Designing a minibinder against a bacterial PPC domain-containing protein

The starting design is a helical minibinder of 70 residues, and the prediction finds no reliable way to seat it on its target, a bacterial PPC domain-containing protein.

Target sequence: MRSELIHREKNGLRTFALAFRPGDEVLRGITGFAGELGLDAAEVTGLGAFSSATLGYFDLEKRDYEEIPVGEQAEVLTLVGNIASFRGEPRPHLHAVLGRRDGSTVGGHLLEARVRPILEVVITESPGHLRRETDEETGLPLLSPRGRPR

Starting design: VDLDKLPPLRRFILLLNRYNRARTIAALQDVAAKAERFRQIAKADGDKRYAILYRSYKRSAEEKIARLRQ

Predicted starting complex, target first:
């Protein structure tokens, strides 16, 4: 994986371009990048292709993900998510929609993915703070904004 | 070794760096062992996201070992 700072706003907010190469794993790359650069509030978008992926569907009764393996090359039609602080650390949360060879799609929470031939990702720091806290009803780390009421 | 006492992100980055530098079967076996140890810690802490990441590292290291033995 390679990265470049492509923009810095006057208030210090940064925008990065990331290029993943064949064999790179997406969640490892984004988590490591966020940790090393202190990215605890950001938006994530991407496009490209995977050689394989594991998607998740959150089962509310089990309070756990059912894993959906994608063991074939797939187009990344959508990769979106954010990076937010959870227990004082940056945590990426990504969803994807993947296009298969026959044009069908499969989507879900992105648990892991291997890149081939490339994934292009843009990470844009968000103004203010994105924080996650464990939600009592679901057990999930959900956004917990502390902004002023309007 | 105080690996078990590191904050979760620091522990993850340490393994990331070791995996990226591993060029021998012995180094990859060490990565796989640490990945399994860290996976168990993440499970005990209820941190499923890190547990999945460490499972992925262990699998990747084992695949590389298998390719090097061919």
């Amino acid at each position: 994986m390679r990265s470049e700072l492509i923009h810095r706003e006057k208030n210090g907010l940064r925008t990065f371009a990331l290029a993943f190469r064949p064999g790179d794993e997406v969640l490892r790359g984004i988590t490591g990048f966020a940790g090393e650069l202190g990215l605890d509030a950001a938006e994530v978008t991407g496009l490209g292709a995977f050689s394989s992926a594991t998607l998740g569907y959150f089962d509310l009764e089990k309070r756990d993900y059912e894993e959906i393996p994608v063991g074939e090359q797939a187009e990344v039609l959508t990769l979106v998510g954010n990076i937010a602080s959870f227990r004082g650390e940056p945590r990426p949360h990504l969803h994807a929609v993947l296009g298969r060879r026959d044009g069908s799609t499969v989507g879900g929470h992105l648990l892991e993915a291997r890149v081939r031939p490339i994934l292009e990702v843009v990470i844009t720091e968000s103004p203010g703070h994105l924080r996650r806290e464990t939600d009592e009803e679901t057990g999930l780390p959900l956004l917990s904004p502390r902004g002023r009421p309007r | 070794v105080d690996l078990d006492k590191l904050p979760p992100l620091r522990r993850f980055i340490l393994l990331l760096n070791r995996y990226n530098r591993a060029r021998t079967i012995a180094a990859l076996q060490d990565v796989a062992a640490k990945a399994e140890r860290f996976r168990q810690i993440a499970k005990a802490d209820g941190d499923k996201r890190y547990a999945i990441l460490y499972r992925s590292y262990k699998r990747s290291a084992e695949e590389k070992i298998a390719r090097l033995r061919q």

All structures and outcomes here are computed, with each effect inferred by comparing predicted interfaces rather than measured. Each candidate is made from, and compared with, the best design so far, called the parent.

1. What happens when the binder takes Ile13Phe in helix 1 and Arg59Lys in helix 3? Neither original residue has contacts that can be trusted. The candidate scores below the parent, and both changes are dropped. Its placement is also uncertain, so contacts cannot explain the difference.

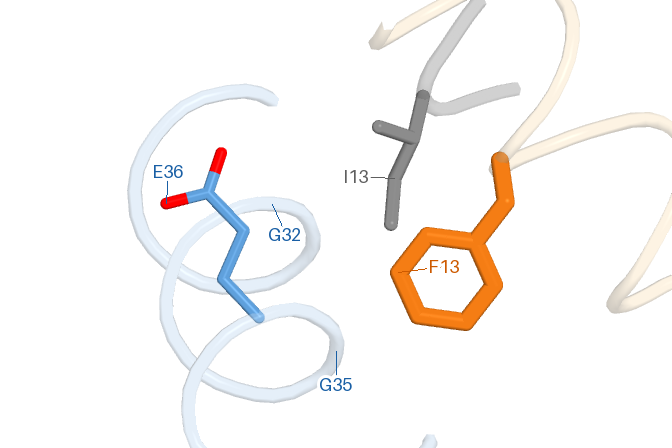
Ile13Phe is shown near target Gly32, Gly35 and Glu36, with the old side chain gray, the new one orange and target residues blue. These views use one predicted model apiece and draw its polar contacts as dashes; the text goes by what most predictions agree on, which may be fewer bonds.

2. How does the binder fare with Asp45Glu in helix 2 and Tyr57Leu in helix 3? Again, the old residues have no dependable partners. This candidate is predicted to bind far better and becomes the parent. Leu57 packs against target Arg28, while Glu45 makes no lasting contact. That suggests a role for the leucine, but neither change is tested alone.

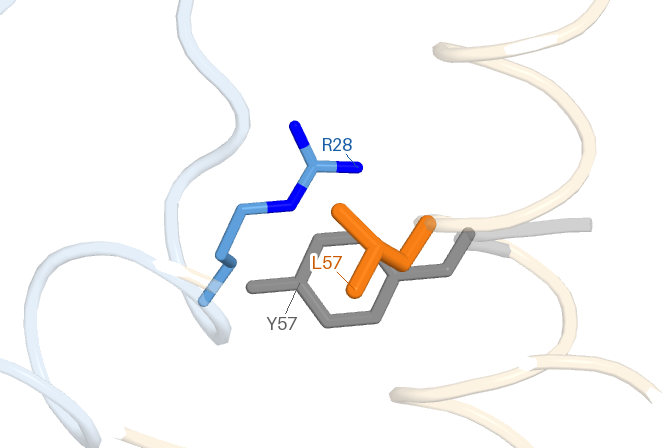
Tyr57Leu is shown beside target Arg28.

3. What comes of pairing Pro8Asn with Ser56Tyr? Binder Pro8 grazes target Glu89, while Ser56 hydrogen-bonds to target Arg28 and Glu112 and rests against the latter. The pair scores far below the parent and is discarded. No reliable pose remains. Tyrosine may crowd a site suited to serine, though losing the rigid proline could also matter.

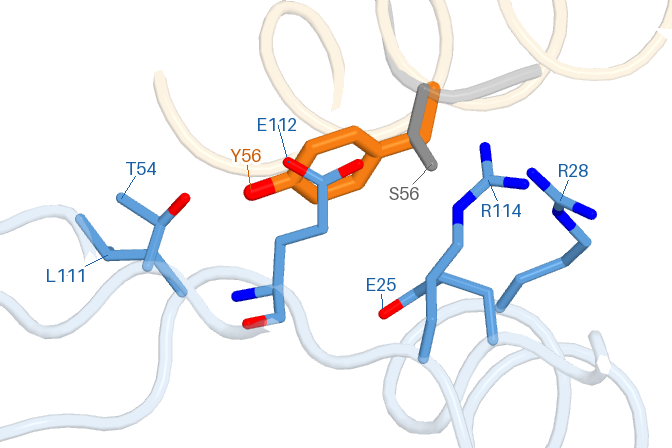
Ser56Tyr is overlaid on the parent's pose, with target Glu25, Arg28, Thr54, Leu111, Glu112 and Arg114.

4. What does Leu53His do in helix 3? The binder's leucine lies against target Leu27, Arg28 and Thr31. Predicted binding is worse, so leucine stays. Histidine still touches Leu27 and hydrogen-bonds to Thr31, but no longer packs against Arg28 or Thr31, and binder Arg49 now sits near the like-charged target Arg91. One polar bond probably cannot repay the lost nonpolar contact.

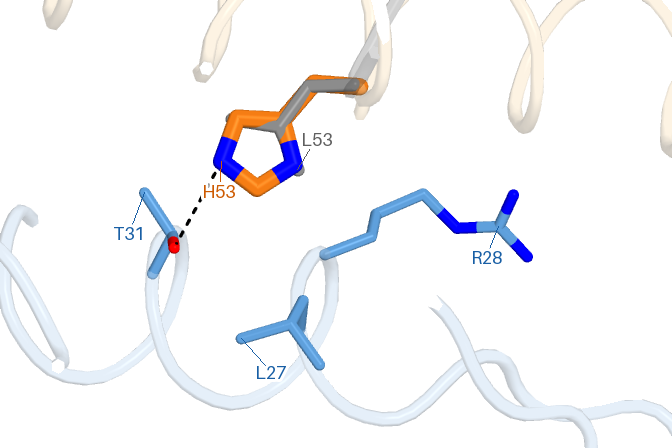
Leu53His is shown with target Leu27, Arg28 and Thr31.

5. How does the neighboring change, Ile52Phe, compare? Binder Ile52 rests on target Leu111. The candidate falls far below the parent and is set aside. Phenylalanine keeps that contact and also reaches target Glu67, while binder Arg59 is no longer close to target Arg114. These shifts do not readily explain the loss, although the ring may be too bulky here.

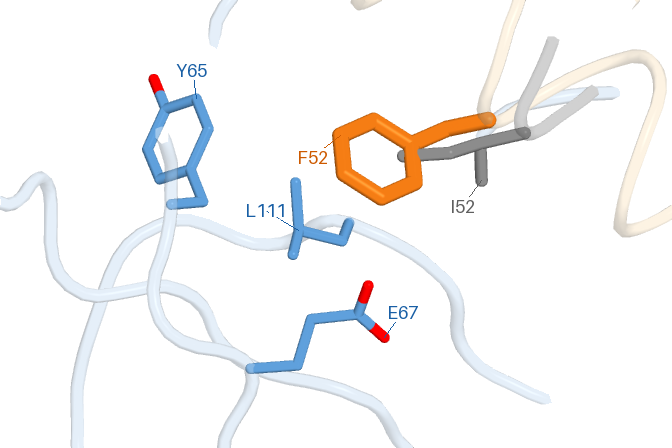
Ile52Phe is shown with target Tyr65, Glu67 and Leu111.

6. Does trimming one carbon with Ile13Val matter? Binder Ile13 packs against Gly35 and Glu36 on a target helix. The candidate is predicted to bind worse, and the parent stands. Valine touches only Glu36, probably because it is too short to reach the surface that glycine leaves exposed.

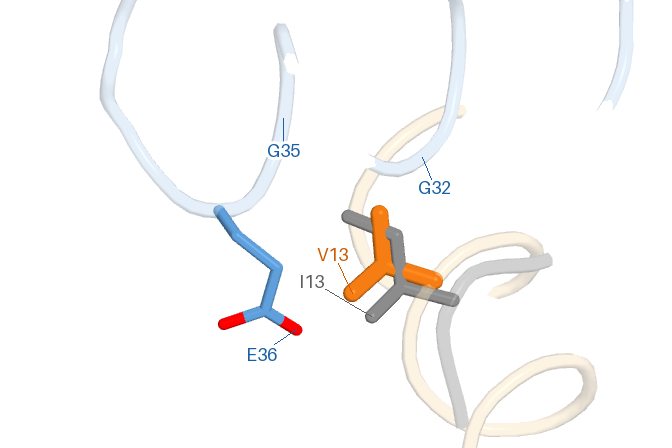
Ile13Val is shown near target Gly32, Gly35 and Glu36.

7. What follows from Asp47Trp, in the loop before the binder's third helix? The aspartate forms a salt bridge with target Arg91. This change scores far below the parent and is not kept. The binder can no longer be placed with confidence, plausibly because a large neutral ring cannot replace the charge pair.

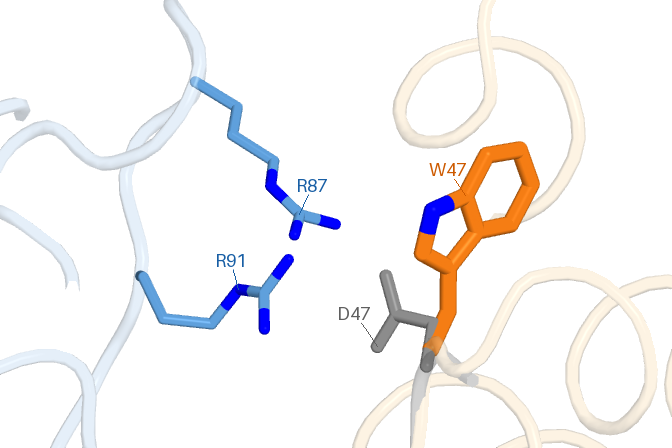
Asp47Trp is overlaid on the parent's pose, with target Arg87 and Arg91.

8. What about Arg55Phe in helix 3? Binder Arg55 makes a salt bridge to Glu67 on a target strand. Binding is predicted to be far worse, so arginine remains. The candidate has no settled position on the target, which suggests that this charge pair helps hold the helix in place.

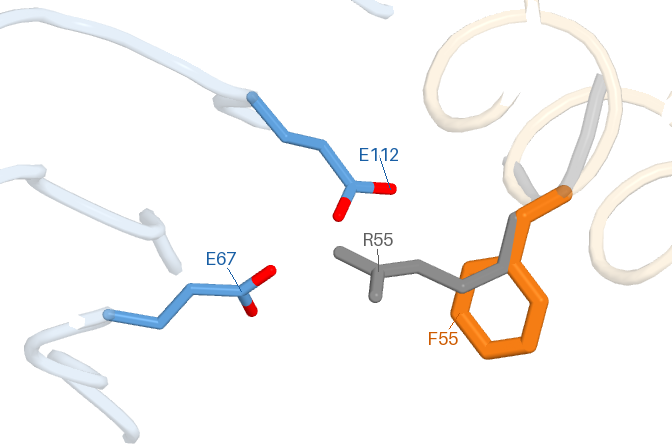
Arg55Phe is overlaid on the parent's pose, with target Glu67 and Glu112.

9. What is the effect of Ala44Arg in helix 2? The binder's alanine has no consistent partner on the target. The candidate scores about level with the parent, which is retained. Arginine finds no steady partner either, so the position probably lies outside the interface.

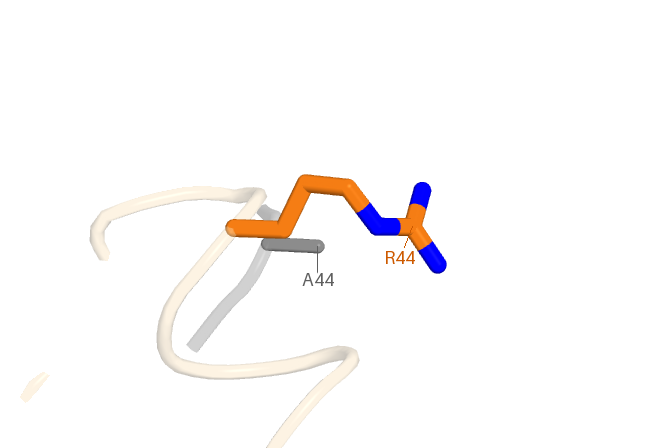
Ala44Arg is shown with no target residue close enough to draw.

10. How does helix 1 respond to Phe12Asp? The binder's ring lies against target Arg28 and Thr31. The result is far below the parent, and Phe12 stays. The pose becomes uncertain. Although aspartate could in principle pair with arginine, this spot appears to need the broad nonpolar surface of the ring.

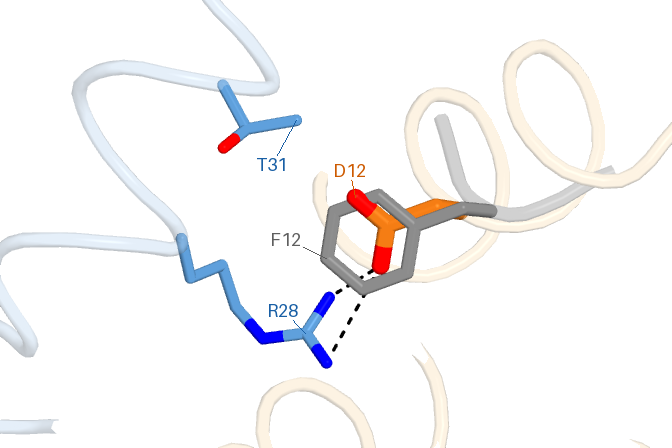
Phe12Asp is shown with target Arg28 and Thr31.

11. Where does Arg49Phe, early in helix 3, leave the design? Binder Arg49 leans on target Arg91 and hydrogen-bonds to target His109. The candidate scores above the parent and replaces it. Phe49 packs against target Thr31, Arg91 and Pro92. The His109 bond is gone, as is one from binder Tyr50 to target Glu89, but wider packing and one less positive charge beside Arg91 probably outweigh both.

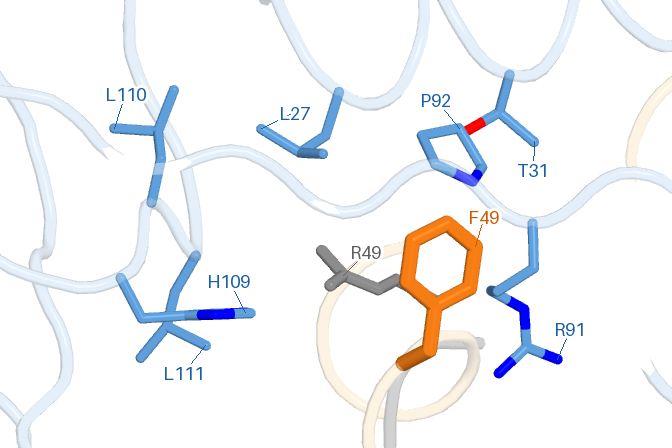
Arg49Phe is shown among target Leu27, Thr31, Arg91, Pro92, His109, Leu110 and Leu111.

12. What does Leu57Phe do to the new parent? Binder Leu57 sits against target Arg28. Predicted binding is about the same, and leucine is kept. The ring also packs against Arg28, so either nonpolar side chain seems to serve. Elsewhere, gains and losses may cancel: binder Ser56 loses its hydrogen bonds to Arg28, binder Tyr50 meets target Arg91, and binder Ile13 shifts from target Gly35 to Gly32.

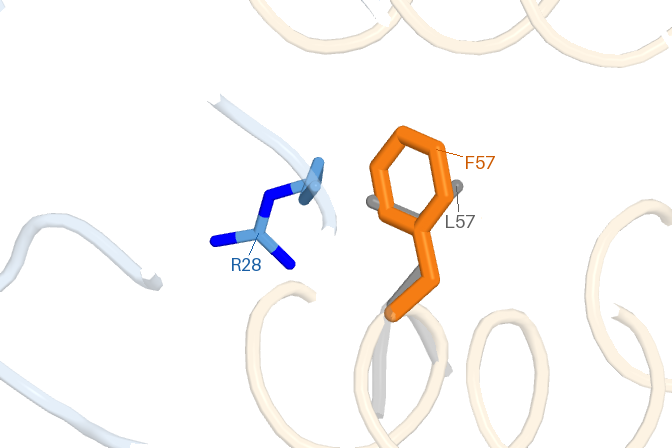
Leu57Phe is shown beside target Arg28.

13. How do Tyr19Arg and Arg55Leu work together? Binder Tyr19 only brushes target Arg28, while Arg55 pairs with target Glu67. The candidate is predicted to bind far worse, and neither change is carried forward. It has no trustworthy pose. Losing the salt bridge is a likely cause, given candidate 8, but a new positive charge near Arg28 may contribute.

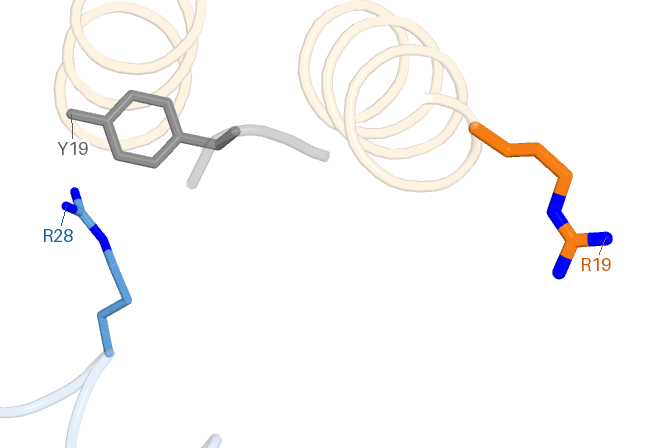
Tyr19Arg is overlaid on the parent's pose, with target Arg28.

14. What if the binder takes Ile13Tyr? The isoleucine contacts target Gly35 and Glu36. Tyrosine scores below the parent and is dropped. It touches target Gly32 and Glu36 but, like valine, misses Gly35. With both a smaller and a larger residue falling short, isoleucine's particular shape seems to count.

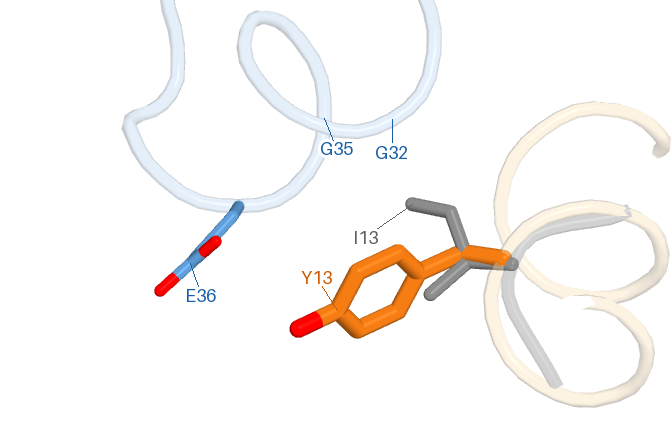
Ile13Tyr is shown near target Gly32, Gly35 and Glu36.

15. What results from combining Pro8Asn with Leu57Asp? Binder Pro8 lightly touches target Glu89, and Leu57 rests on target Arg28. The combination lands far below the parent, which stands. Asn8 keeps the faint contact and Asp57 forms a salt bridge with Arg28. Binder Tyr50 gains packing against target Arg91, but binder Ser56 loses its hydrogen bonds to Arg28, and binder Glu63 its salt bridge to target Arg114. The new charge may disturb this network, though the proline change cannot be excluded.

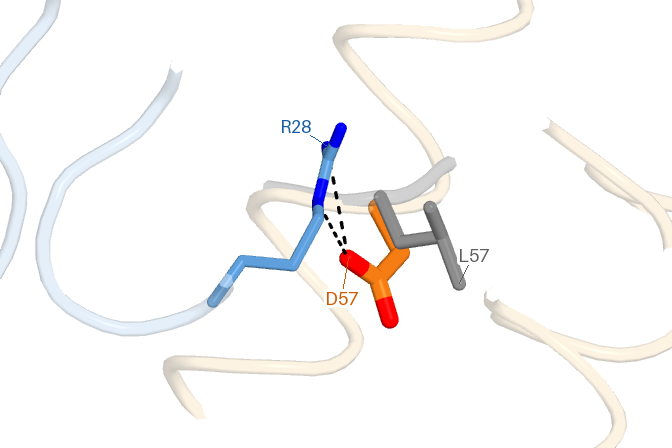
Leu57Asp is shown beside target Arg28.

16. How does Leu9Lys fare in helix 1? Binder Leu9 packs against target Gly35, Glu89 and Pro90, with a backbone hydrogen bond to Glu89. Predicted binding is worse, so leucine remains. Lysine keeps all these contacts, and binder Tyr50 regains its bond to Glu89, so the contacts do not explain the result. Partly burying a charge may be the cost.

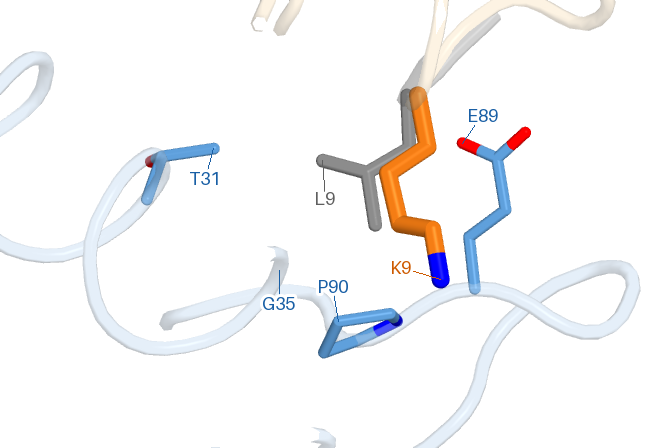
Leu9Lys is shown with target Thr31, Gly35, Glu89 and Pro90.

17. What does a negative charge do when added through Ser56Glu? The binder's serine hydrogen-bonds to target Arg28 and Glu112. The candidate roughly ties with the parent, and serine stays. Glu56 forms salt bridges with target Arg28 and Arg114 but presses against the like-charged target Glu25. Binder Arg55 gains a bridge to target Glu112, while binder Leu57 loses its packing on Arg28. The exchanges appear to balance.

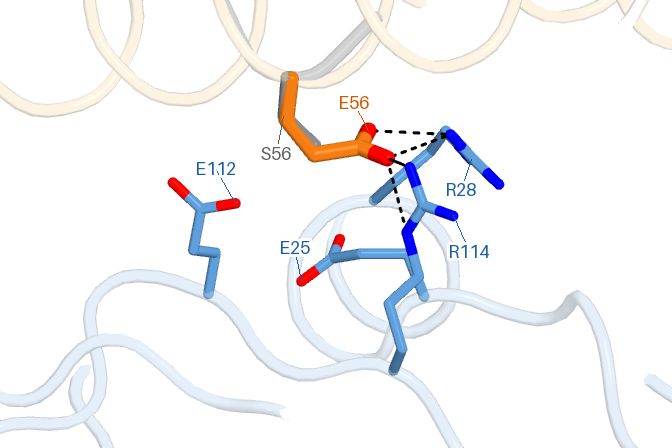
Ser56Glu is shown with target Glu25, Arg28, Glu112 and Arg114.

18. What happens with Leu16Asn in helix 1? Binder Leu16 lies against target Arg28. The candidate is predicted to bind better and becomes the parent. Asparagine preserves the packing and adds a hydrogen bond to Arg28, and binder Tyr50 again bonds to target Glu89. The amide probably helps by engaging the arginine's polar end without giving up contact.

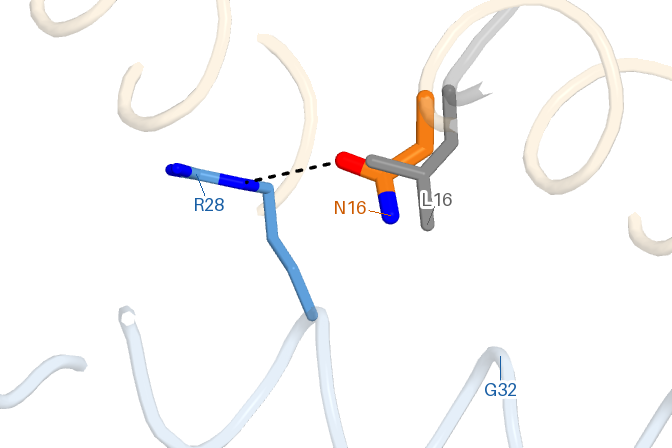
Leu16Asn is shown with target Arg28 and Gly32.

The best design overall is candidate 18, which carries Leu16Asn, Asp45Glu, Arg49Phe and Tyr57Leu. It is predicted to bind far better than the start, with a confidently modelled interface.

Final design: VDLDKLPPLRRFILLNNRYNRARTIAALQDVAAKAERFRQIAKAEGDKFYAILYRSLKRSAEEKIARLRQ

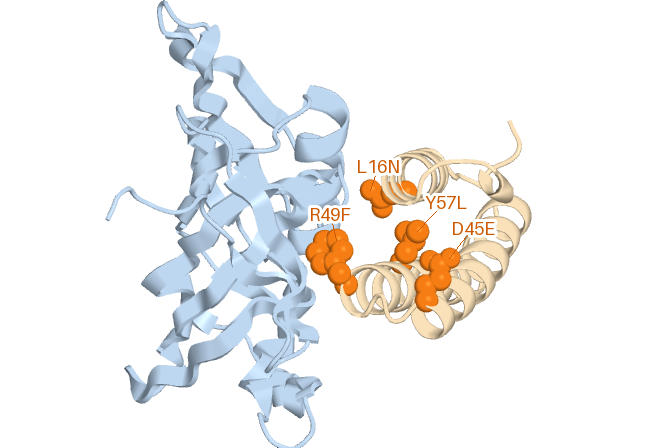
The final complex is shown with the target pale blue, the binder pale orange and the side chains that differ from the start as orange spheres.

The predictions favor a binder that lays nonpolar side chains from helices 1 and 3 against the target helix spanning Leu27 to Glu36 and the nearby strands. Binder Leu9, Phe12, Ile13, Phe49, Ile52 and Leu53 supply this packing. Shape appears to matter as well as greasiness, since a ring is favored at position 49 while isoleucine is preferred at 13 and 52.

Target Arg28 is the hub of the modelled interface, and it takes both packing and hydrogen bonds. Binder Phe12, Leu53 and Leu57 lie against it, while Asn16, Ser56 and Ser60 bond to it. Position 57 accepts leucine or phenylalanine, and position 56 serine or glutamate. Around this center, the predictions favor keeping binder Asp47 opposite target Arg91 and binder Arg55 opposite target Glu67. Binder Lys48, Arg59 and Glu63 add salt bridges to target Asp64, Glu112 and Arg114, respectively, though none is tested alone.

The predictions disfavor charged or polar replacements at binder positions 9, 12 and 53, and nonpolar replacements at 47 and 55. Asparagine at 8, arginine at 19, tyrosine at 56 and aspartate at 57 are suspect, but appear only in paired changes. A new polar contact looks most useful when the existing packing survives alongside it.